The target is a DUF3303 domain-containing protein from Clostridia.

Target sequence: MLFLAKVRIDEKKIVELGKKLETGELDKSNIQMTHCLKDDPAVGISIWEVEDSEIFEEKFAPFKEYYEEIYEISPVVLPEESMKMLMNKI

Starting antibody Fv, numbered sequentially along each chain: VH: EVQLVESGGGVVQPGGSLRLSCAASGFRFSWYAMHWVRQAPGKGLEWVSVIGFVEGKTYYADSVKGRFSISRDDSKNSLYLQMNSLRTEDTALYYCAKDNDYYDSDSKKVSLYLDVWGQGTTVTVSS VL: QSVLTQPPSASGTPGQRVTISCSGSSSKFGSLGINWYQQLPGTAPKLLIYSNNKRPSGVPDRFSGSKSGTSASLAISGLQSEDEADYYCAAALRIRRMVFGGGTKLTVL

In silico complex, binder last:
């Protein structure tokens, strides 16, 4: 399953976060991509790939201490699957 | 200060219904799974139900499946337990409890535990 | 049904070391950690040990936990009269389910 997460990093912890990601102490292997807002770079948007929402909660847990805000967590689908779902509503 | 305050307990007849509430404060409620745990008079702790914070998936003890429904309202920092078809064996003190899912990097495992508990609300099911 | 087995009672005198055991039928019940909760008379449970052997802030270091296979132990050193309480082990399971032991009533003599 894919999940979109939109979060704000606690700016006081950004150096520690970067070090733990680099050393592998924080496991980023389920994060497929991350982009940050140009006008507010502390806000990141990431796509996570995990088996289900419970695995998402487990893999997301270590990251929570580095966040100031969690704006959104939503299950998402690829465009091909989205098209199939929309066509079935017709 | 982290607090959980349960309410909505009372006395009902077998087959009746009650709705319990838990008001949460002092933490980011939408960030955590939430549990109900009960304790019959003079007995031990029994886990009842959990609701997740992603997709709101729910799980129940076999003893309450199909009769109880857990829900949450993150805009009100509130947890609920709808109890239907109540039985005398459901007589207990019902606690609201906060989950914590901290990752231990040394063991590479998530720690799942109930770090904050309310004081409970009493449900009595009797004829 | 999965059950965590605890002795129904334990006792000790002030200053002694007491251990409370917790046994499961499957190592899978401990895979997300064994927790211990203290319940003082007339009060709500309080987290004492998480992830087998870790103490939350504010819990004295005379409380310690361990796990080996399908067995876990809570140890209390320097026993005090205020430690007289019920103690529950719990296994965290996949899907965030919890299983509690039957509890151990600790008496301080």
């Amino acid at each position: 399953m894919l999940f979109l997460a939109k979060v704000r990093i606690d700016e006081k912890k950004i150096v520690e976060l970067g070090k733990k990601l680099e050393t592998g102490e924080l496991d980023k292997s389920n994060i497929q991509m991350t982009h940050c807002l140009k006008d507010d770079p502390a806000v990141g948007i990431s796509i996570w790939e995990v088996e289900d929402s419970e695995i998402f909660e487990e893999k997301f847990a270590p990251f929570k201490e580095y966040y100031e805000e969690i704006y959104e967590i939503s299950p998402v689908v690829l465009p091909e699957e989205s098209m199939k779902m929309l066509m079935n509503k017709i | 200060e982290v607090q959980l305050v349960e309410s909505g307990g009372g006395v009902v007849q077998p087959g009746g219904s009650l709705r319990l509430s838990c008001a949460a404060s002092g933490f980011r409620f939408s960030w955590y799974a939430m549990h109900w745990v009960r304790q019959a008079p003079g007995k031990g702790l029994e886990w009842v139900s959990v609701i997740g914070f992603v997709e709101g998936k729910t799980y129940y003890a076999d003893s309450v499946k199909g009769r109880f429904s857990i829900s949450r309202d993150d805009s009100k920092n509130s947890l609920y337990l709808q109890m239907n078809s109540l039985r005398t064996e459901d007589t207990a003190l019902y606690y609201c409890a906060k989950d914590n899912d901290y990752y231990d990097s040394d063991s590479k495992k998530v720690s799942l535990y109930l770090d904050v508990w309310g004081q409970g609300t009493t449900v009595t099911v009797s004829s | 049904q999965s059950v965590l087995t605890q002795p129904p009672s334990a006792s000790g005198t002030p200053g002694q070391r007491v251990t409370i055991s917790c046994s499961g039928s499957s190592s899978k019940f401990g895979s997300l950690g064994i927790n211990w909760y203290q319940q003082l008379p007339g009060t709500a449970p309080k987290l004492l040990i998480y992830s087998n052997n870790k103490r939350p802030s504010g819990v004295p270091d005379r409380f310690s936990g361990s796990k080996s296979g399908t067995s876990a132990s809570l140890a209390i050193s320097g026993l005090q009269s205020e430690d007289e309480a019920d103690y529950y082990c719990a296994a965290a399971l996949r899907i965030r389910r919890m299983v509690f032991g039957g509890g151990t009533k600790l008496t301080v003599l």

Every structure and outcome here comes from computer prediction, and none has been measured in the lab.

The first mutant has asparagine in place of VH Asp101 and proline in place of VL Ile95. It outperforms the starting design in silico. In CDR-H3, Asn101 still rests against the target's Ala61 but gives up the aspartate's salt bridge to Lys64. In CDR-L3, Pro95 only grazes the target's Glu54, which isoleucine lay against. Its neighbours gain, however: VL Arg94 forms a salt bridge with the target's Glu58, and VL Arg96 settles against Glu54 with a backbone hydrogen bond. Proline restricts the backbone and may hold these arginines in place, though this mutant cannot separate the two edits. It becomes the template, the design on which further edits are made.

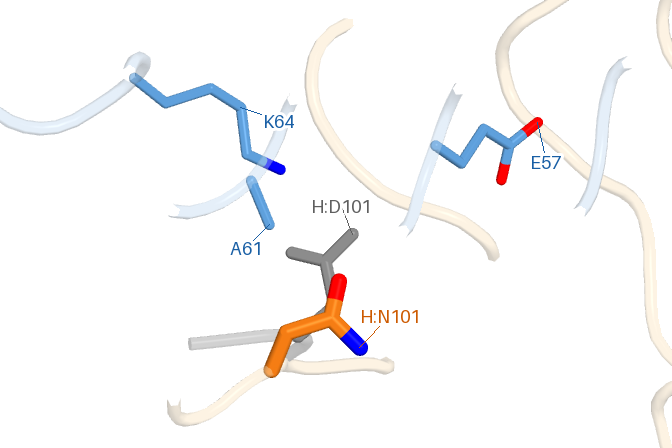
Asparagine in place of VH Asp101 near the target's Glu57, Ala61 and Lys64, with the old side chain gray, the new one orange and target residues blue. The close-ups each come from a single predicted structure, whose polar contacts are dashed; the text counts only contacts that most of the models share.

Next come arginine in place of VH Tyr32, glutamine in place of VH Phe53 and leucine in place of VL Arg94. Predicted binding is far weaker, and no reliable complex emerges. In the template, Tyr32 only brushes the target's Lys64, Phe53 in CDR-H2 lies against Glu57 and Phe60, and Arg94 pairs with Glu58. An aromatic contact and a charge pair are removed together, so either could matter.

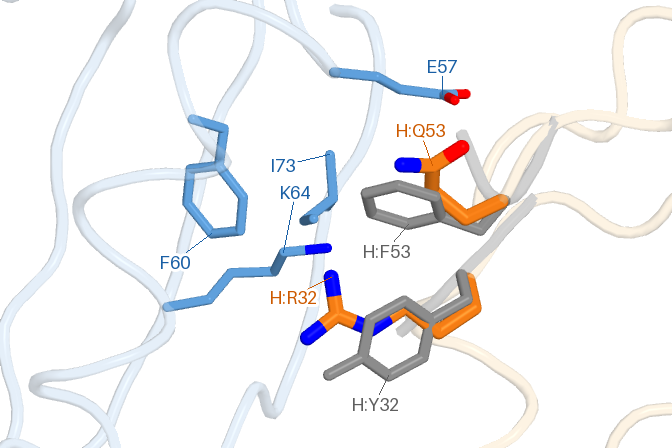
Glutamine in place of VH Phe53 and arginine in place of VH Tyr32, overlaid on the template's pose near the target's Glu57, Phe60 and Lys64.

With glutamate in place of VH Phe53, arginine in place of VH Lys57 and aspartate in place of VH Ser105, the mutant comes out far behind in the prediction. Its placement is too uncertain to read contacts from. Phe53 sat against the target's Glu57 and Ser105 against Glu25, so each new acid could face a like charge. Lys57 had only glancing contact with the target's Asp52 and Ser53.

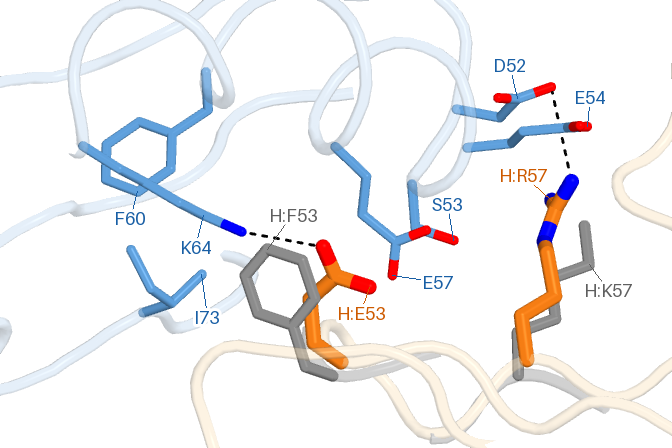
Glutamate in place of VH Phe53 and arginine in place of VH Lys57, with the target's Asp52, Ser53, Glu57 and Phe60.

Leucine in place of VL Arg94, now alone, underperforms by a wide margin in silico. The arginine's salt bridge to the target's Glu58 is impossible for leucine, and the complex is no longer predicted with confidence. This acidic stretch of helix seems to need a positive partner. The edit could by itself account for the earlier triple mutant that contained it.

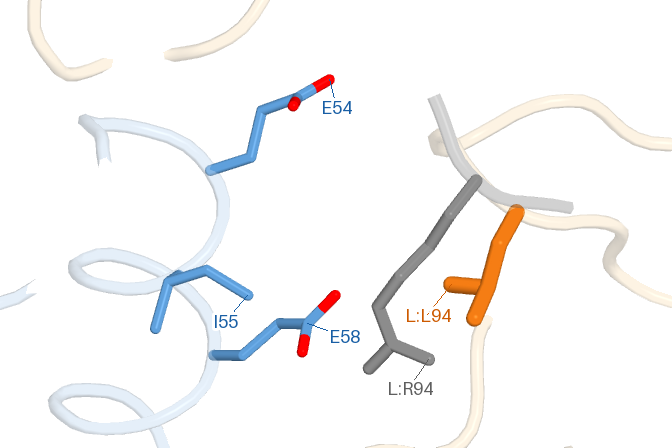
Leucine in place of VL Arg94, beside the target's Glu54, Ile55 and Glu58.

Glutamine in place of VH Tyr103 leaves predicted binding about the same. It leans on the target's Pro62 as tyrosine did, and VH Lys108 picks up a hydrogen bond to the backbone of the target's Glu25. The aromatic ring appears dispensable here. With no clear gain, the template is kept.

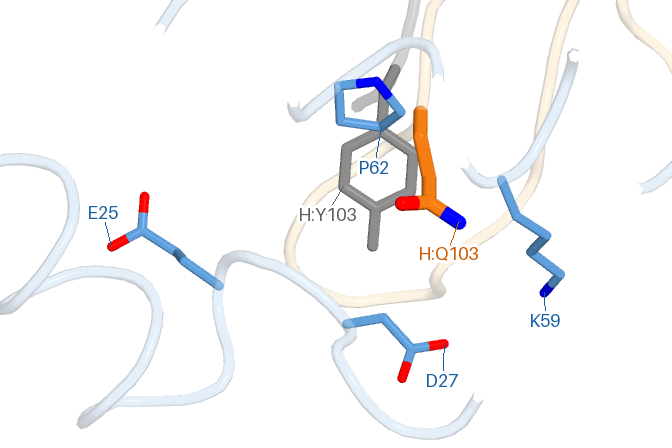
Glutamine in place of VH Tyr103, with the target's Glu25, Asp27, Lys59 and Pro62.

Another mutant carries threonine in place of VH Tyr103, serine in place of VH Asp106 and threonine in place of VH Val110. It comes out ahead in the prediction. Thr103 maintains contact with the target's Pro62, and position 106 has no lasting contact before or after. Thr110 sits against the target's Glu58, which valine scarcely reached. A hydroxyl may suit that acidic neighbour, and shedding an aspartate may help near so negative a surface, but the credit cannot be divided. All three edits enter the template.

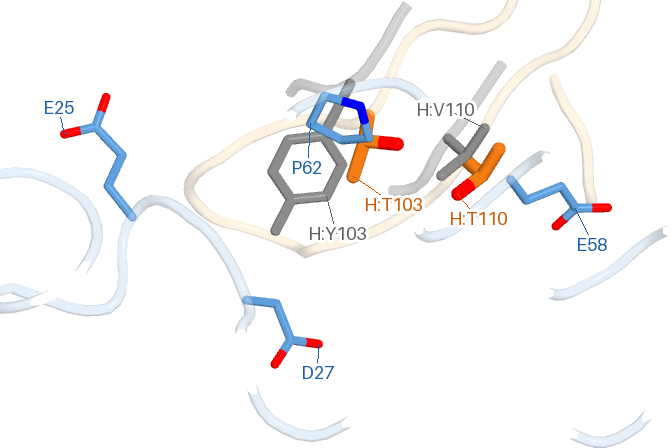
Threonines in place of VH Tyr103 and Val110, with the target's Glu25, Asp27, Glu58 and Pro62.

Isoleucine in place of VL Arg96 makes predicted binding weaker. It keeps the backbone hydrogen bond and close contact with the target's Glu54, but loses the salt bridge to Glu57. Since the rest survives, the charge is probably what arginine adds.

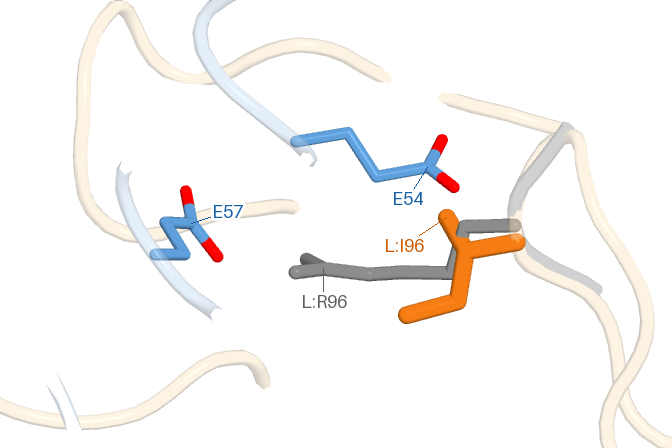
Isoleucine in place of VL Arg96, near the target's Glu54 and Glu57.

Valine in place of VH Thr110, together with leucine in place of VL Arg96, underperforms the template in silico. Val110 stays against the target's Glu58. Leu96 still touches Glu54, but lacks the backbone hydrogen bond to it and the salt bridge to Glu57. VH Tyr59 and VL Pro95 close in on Glu54 without making up the difference. The result echoes isoleucine at VL 96 and so says little about VH 110.

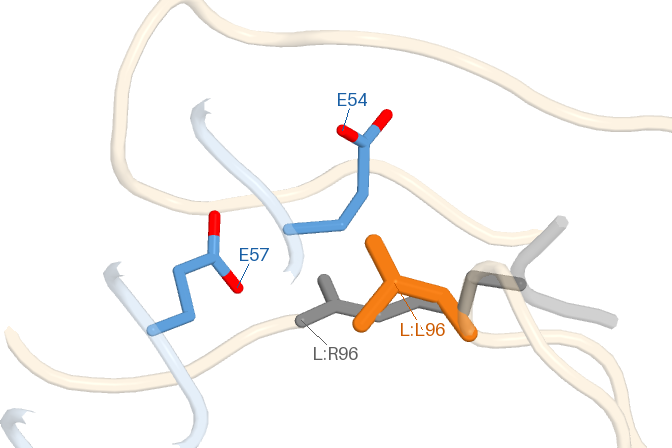
Leucine in place of VL Arg96, near the target's Glu54 and Glu57.

The next mutant combines arginine in place of VH Tyr32, tyrosine in place of VH Phe53 and arginine in place of VH Lys57. It comes out behind in the prediction. Arg32 brings a positive charge close to the target's Lys64. Tyr53 holds on to the target's Glu57 and hydrogen bonds to Lys64, but loses phenylalanine's contacts with Phe60 and Ile73. VH Arg57 gains a salt bridge to the target's Asp52. Repulsion and lost hydrophobic contact plausibly outweigh the new polar bonds.

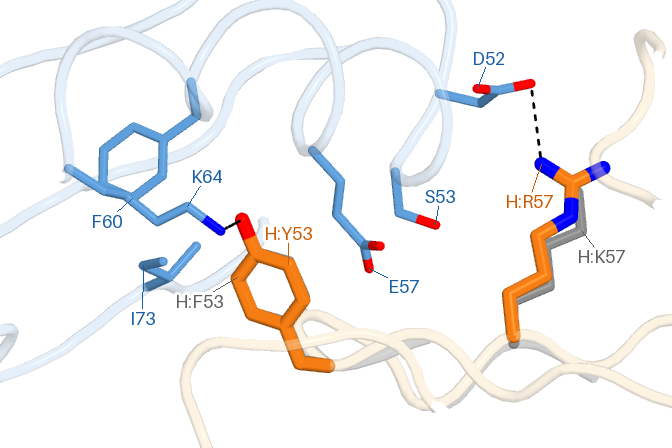
Tyrosine in place of VH Phe53 and arginine in place of VH Lys57, with the target's Asp52, Glu57, Phe60, Lys64 and Ile73.

Given glycine in place of VH Glu55, valine in place of VH Thr103 and lysine in place of VL Arg94, predicted binding is much weaker. Glu55 lay against the target's Phe3, Ser53 and Pro75 and hydrogen bonded to Ser53, and glycine keeps none of this. Val103 still meets the target's Pro62. Lys94 hardly reaches the target's Glu58, whereas arginine bridges Glu54 and Glu58 in this template. Arginine's broad guanidinium group may matter beyond its charge, though the missing side chain at VH 55 is an equally reasonable cause.

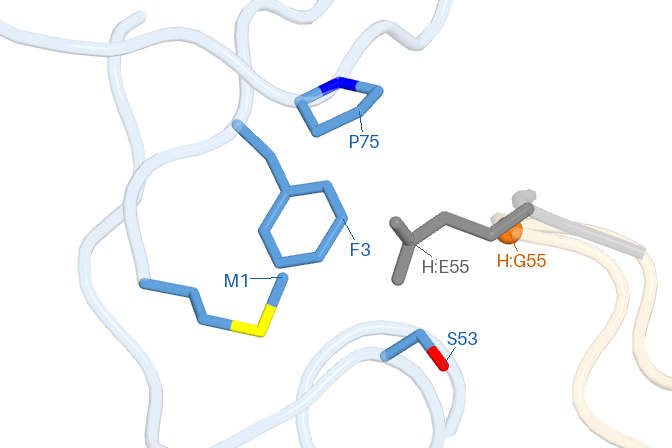
Glycine in place of VH Glu55, with the target's Met1, Phe3, Ser53 and Pro75.

Isoleucine in place of VH Trp31, asparagine in place of VH Phe53 and tryptophan in place of VH Glu55 together fall far behind in the prediction, with no dependable binding geometry. In CDR-H1, Trp31 spread across the target's Lys64 and Tyr67 through Ile70, an area isoleucine is unlikely to cover. Asparagine removes the ring beside the target's Phe60, and tryptophan may crowd the space near Phe3 and Pro75. Their separate effects are unknown.

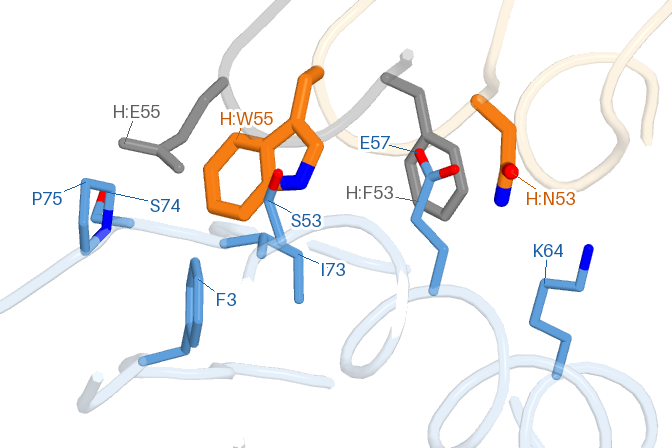
Tryptophan in place of VH Glu55 and asparagine in place of VH Phe53, with the target's Phe3, Ser53, Glu57, Ile73 and Pro75.

A mutant with serine in place of VH Phe53, arginine in place of VH Lys108 and threonine in place of VL Arg94 greatly underperforms in silico. It too has no trustworthy placement. Lys108 hydrogen bonded to the backbone of the target's Gly24, which arginine could in principle also do. The likelier causes are the loss of the ring against the target's Phe60 and Ile73 and of the charge facing Glu54 and Glu58.

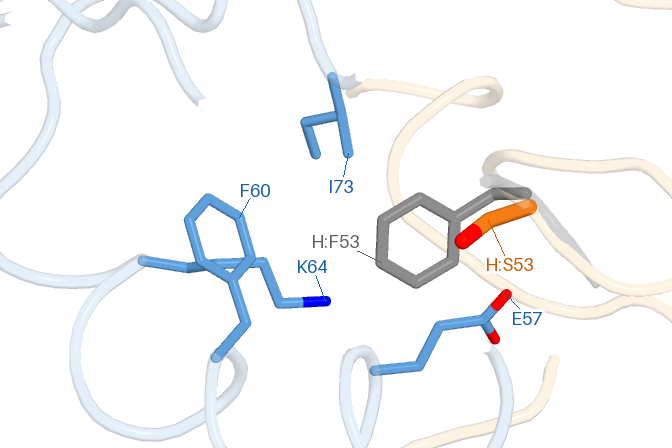
Serine in place of VH Phe53, overlaid on the template's pose near the target's Glu57, Phe60, Lys64 and Ile73.

Then come glutamine in place of VH Arg28, glycine in place of VH Lys57 and phenylalanine in place of VH Tyr59. Predicted binding is weaker. Gln28 loses arginine's salt bridge to the target's Glu69 and its hydrogen bond to the Glu68 backbone. Phe59 lacks the hydroxyl that bonded to the target's Glu54. Position 57 skims the target's Ser53 either way, but nearby VH Glu55 loses its hold on Phe3 and Ser53. The cost may be spread over these scattered losses.

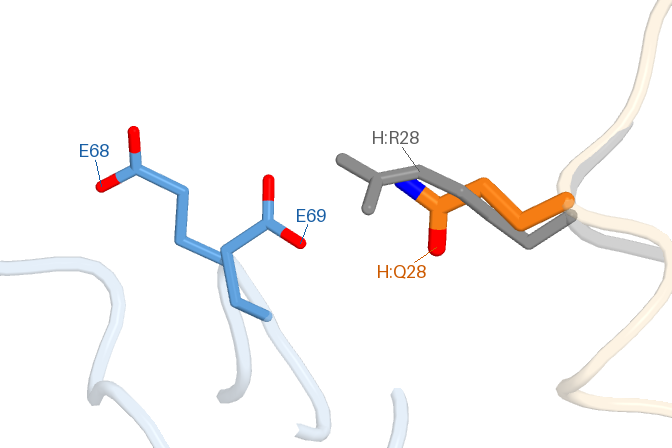
Glutamine in place of VH Arg28, beside the target's Glu68 and Glu69.

Isoleucine in place of VL Pro95 restores the starting residue, and comes out far behind in the prediction. Isoleucine makes fuller contact with the target's Glu54, as does VH Tyr59, yet VL Arg96 loses its close contact and backbone hydrogen bond there. This isolates an edit from the first mutant and supports the idea that proline helps by shaping the loop. A residue can be valuable while hardly meeting the target.

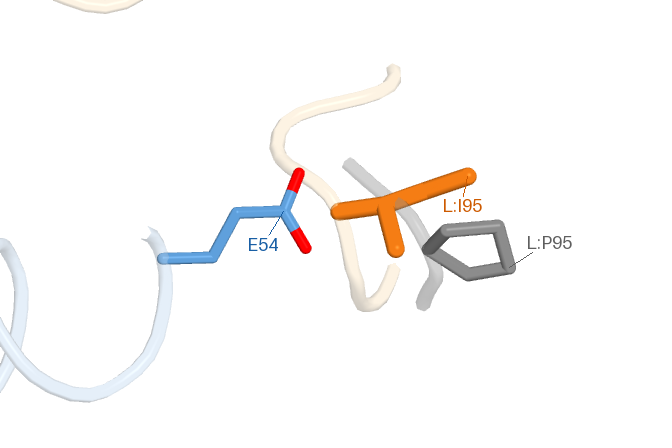
Isoleucine in place of VL Pro95, next to the target's Glu54.

Threonine in place of VH Leu112 outperforms the template in silico. Neither side chain makes lasting contact with the target, so the contacts do not explain the gain. An effect on the shape of CDR-H3 is possible. The edit joins the template.

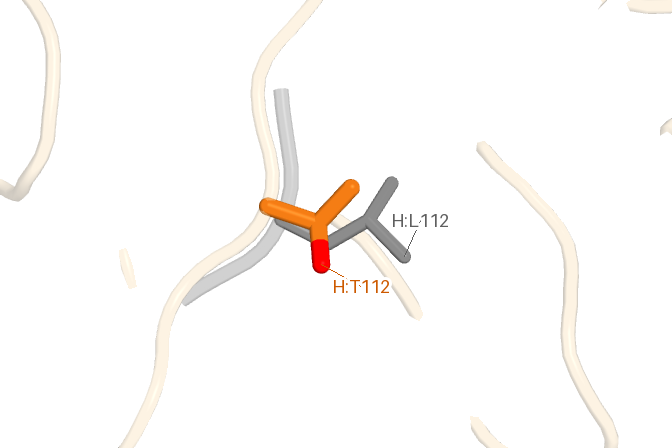
Threonine in place of VH Leu112, with no target residue near enough to be drawn.

With valine in place of VH Asn101, histidine in place of VL Arg94 and tyrosine in place of VL Arg96, predicted binding is far weaker. Val101 keeps the contact with the target's Ala61. His94 rests on Ile55 instead of pairing with Glu54 and Glu58, and Tyr96 offers Glu57 a hydrogen bond where there was a salt bridge. VH Phe53 also slips off the target's Phe60. New polar bonds from VH Lys57, Tyr59 and Thr110 apparently cannot replace the arginines.

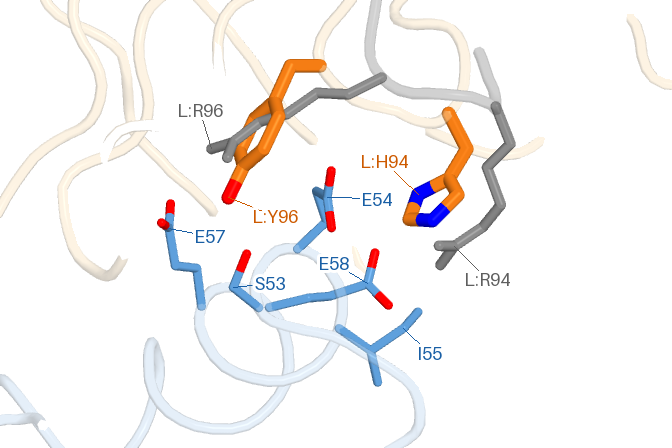
Tyrosine in place of VL Arg96 and histidine in place of VL Arg94, with the target's Glu54, Ile55, Glu57 and Glu58.

Aspartate in place of VH Phe53 underperforms heavily in silico. It gains a salt bridge to the target's Lys64, but puts a negative charge beside Glu57 and loses the backbone hydrogen bond there and the contact with Phe60. VL Arg94 also lets go of the target's Glu54. Like the earlier substitutions at this position, it suggests that polar bonding is a poor exchange for a hydrophobic ring.

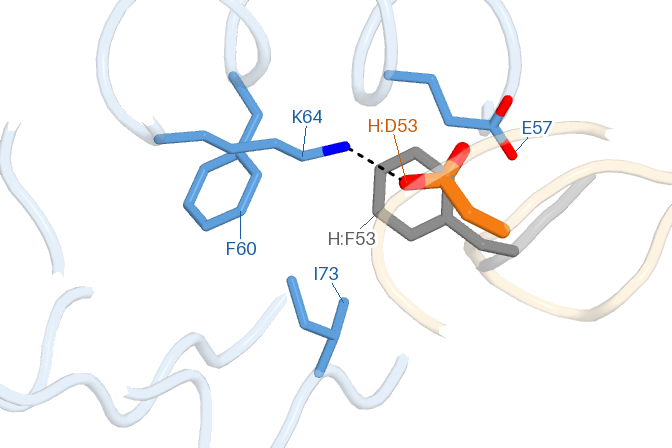
Aspartate in place of VH Phe53, with the target's Glu57, Phe60, Lys64 and Ile73.

The best design overall is the template carrying VH Asn101, Thr103, Ser106, Thr110 and Thr112 and VL Pro95. It comes out far ahead of the starting design in the prediction, and its interface is modelled with confidence.

Final sequence: VH: EVQLVESGGGVVQPGGSLRLSCAASGFRFSWYAMHWVRQAPGKGLEWVSVIGFVEGKTYYADSVKGRFSISRDDSKNSLYLQMNSLRTEDTALYYCAKDNNYTDSSSKKTSTYLDVWGQGTTVTVSS VL: QSVLTQPPSASGTPGQRVTISCSGSSSKFGSLGINWYQQLPGTAPKLLIYSNNKRPSGVPDRFSGSKSGTSASLAISGLQSEDEADYYCAAALRPRRMVFGGGTKLTVL

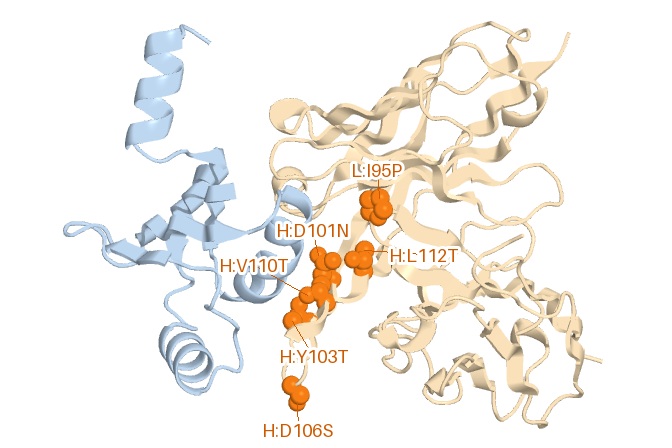
The whole final complex, with the target pale blue, the binder pale orange and side chains that differ from the start as orange spheres.

Against this target, the predictions favor arginines at VL 94 and 96, facing the helix that bears Glu54, Glu57 and Glu58, with proline between them. They favor phenylalanine at VH 53 against the target's Glu57 and Phe60. VH Val54, which was never varied, adds contact with the target's Phe3, Phe56 and Ile73. VH Trp31 along the target's Tyr67 to Ile70, VH Arg28 at Glu69 and VH Glu55 over Phe3 and Pro75 also look worth keeping, although they were changed only in combination. CDR-H3 is more tolerant, and the best design has small polar side chains there against the target's Glu58, Ala61 and Pro62. The predictions argue against uncharged residues at VL 94 or 96, isoleucine at VL 95, and polar or acidic residues at VH 53, even when a replacement brings a new hydrogen bond or salt bridge.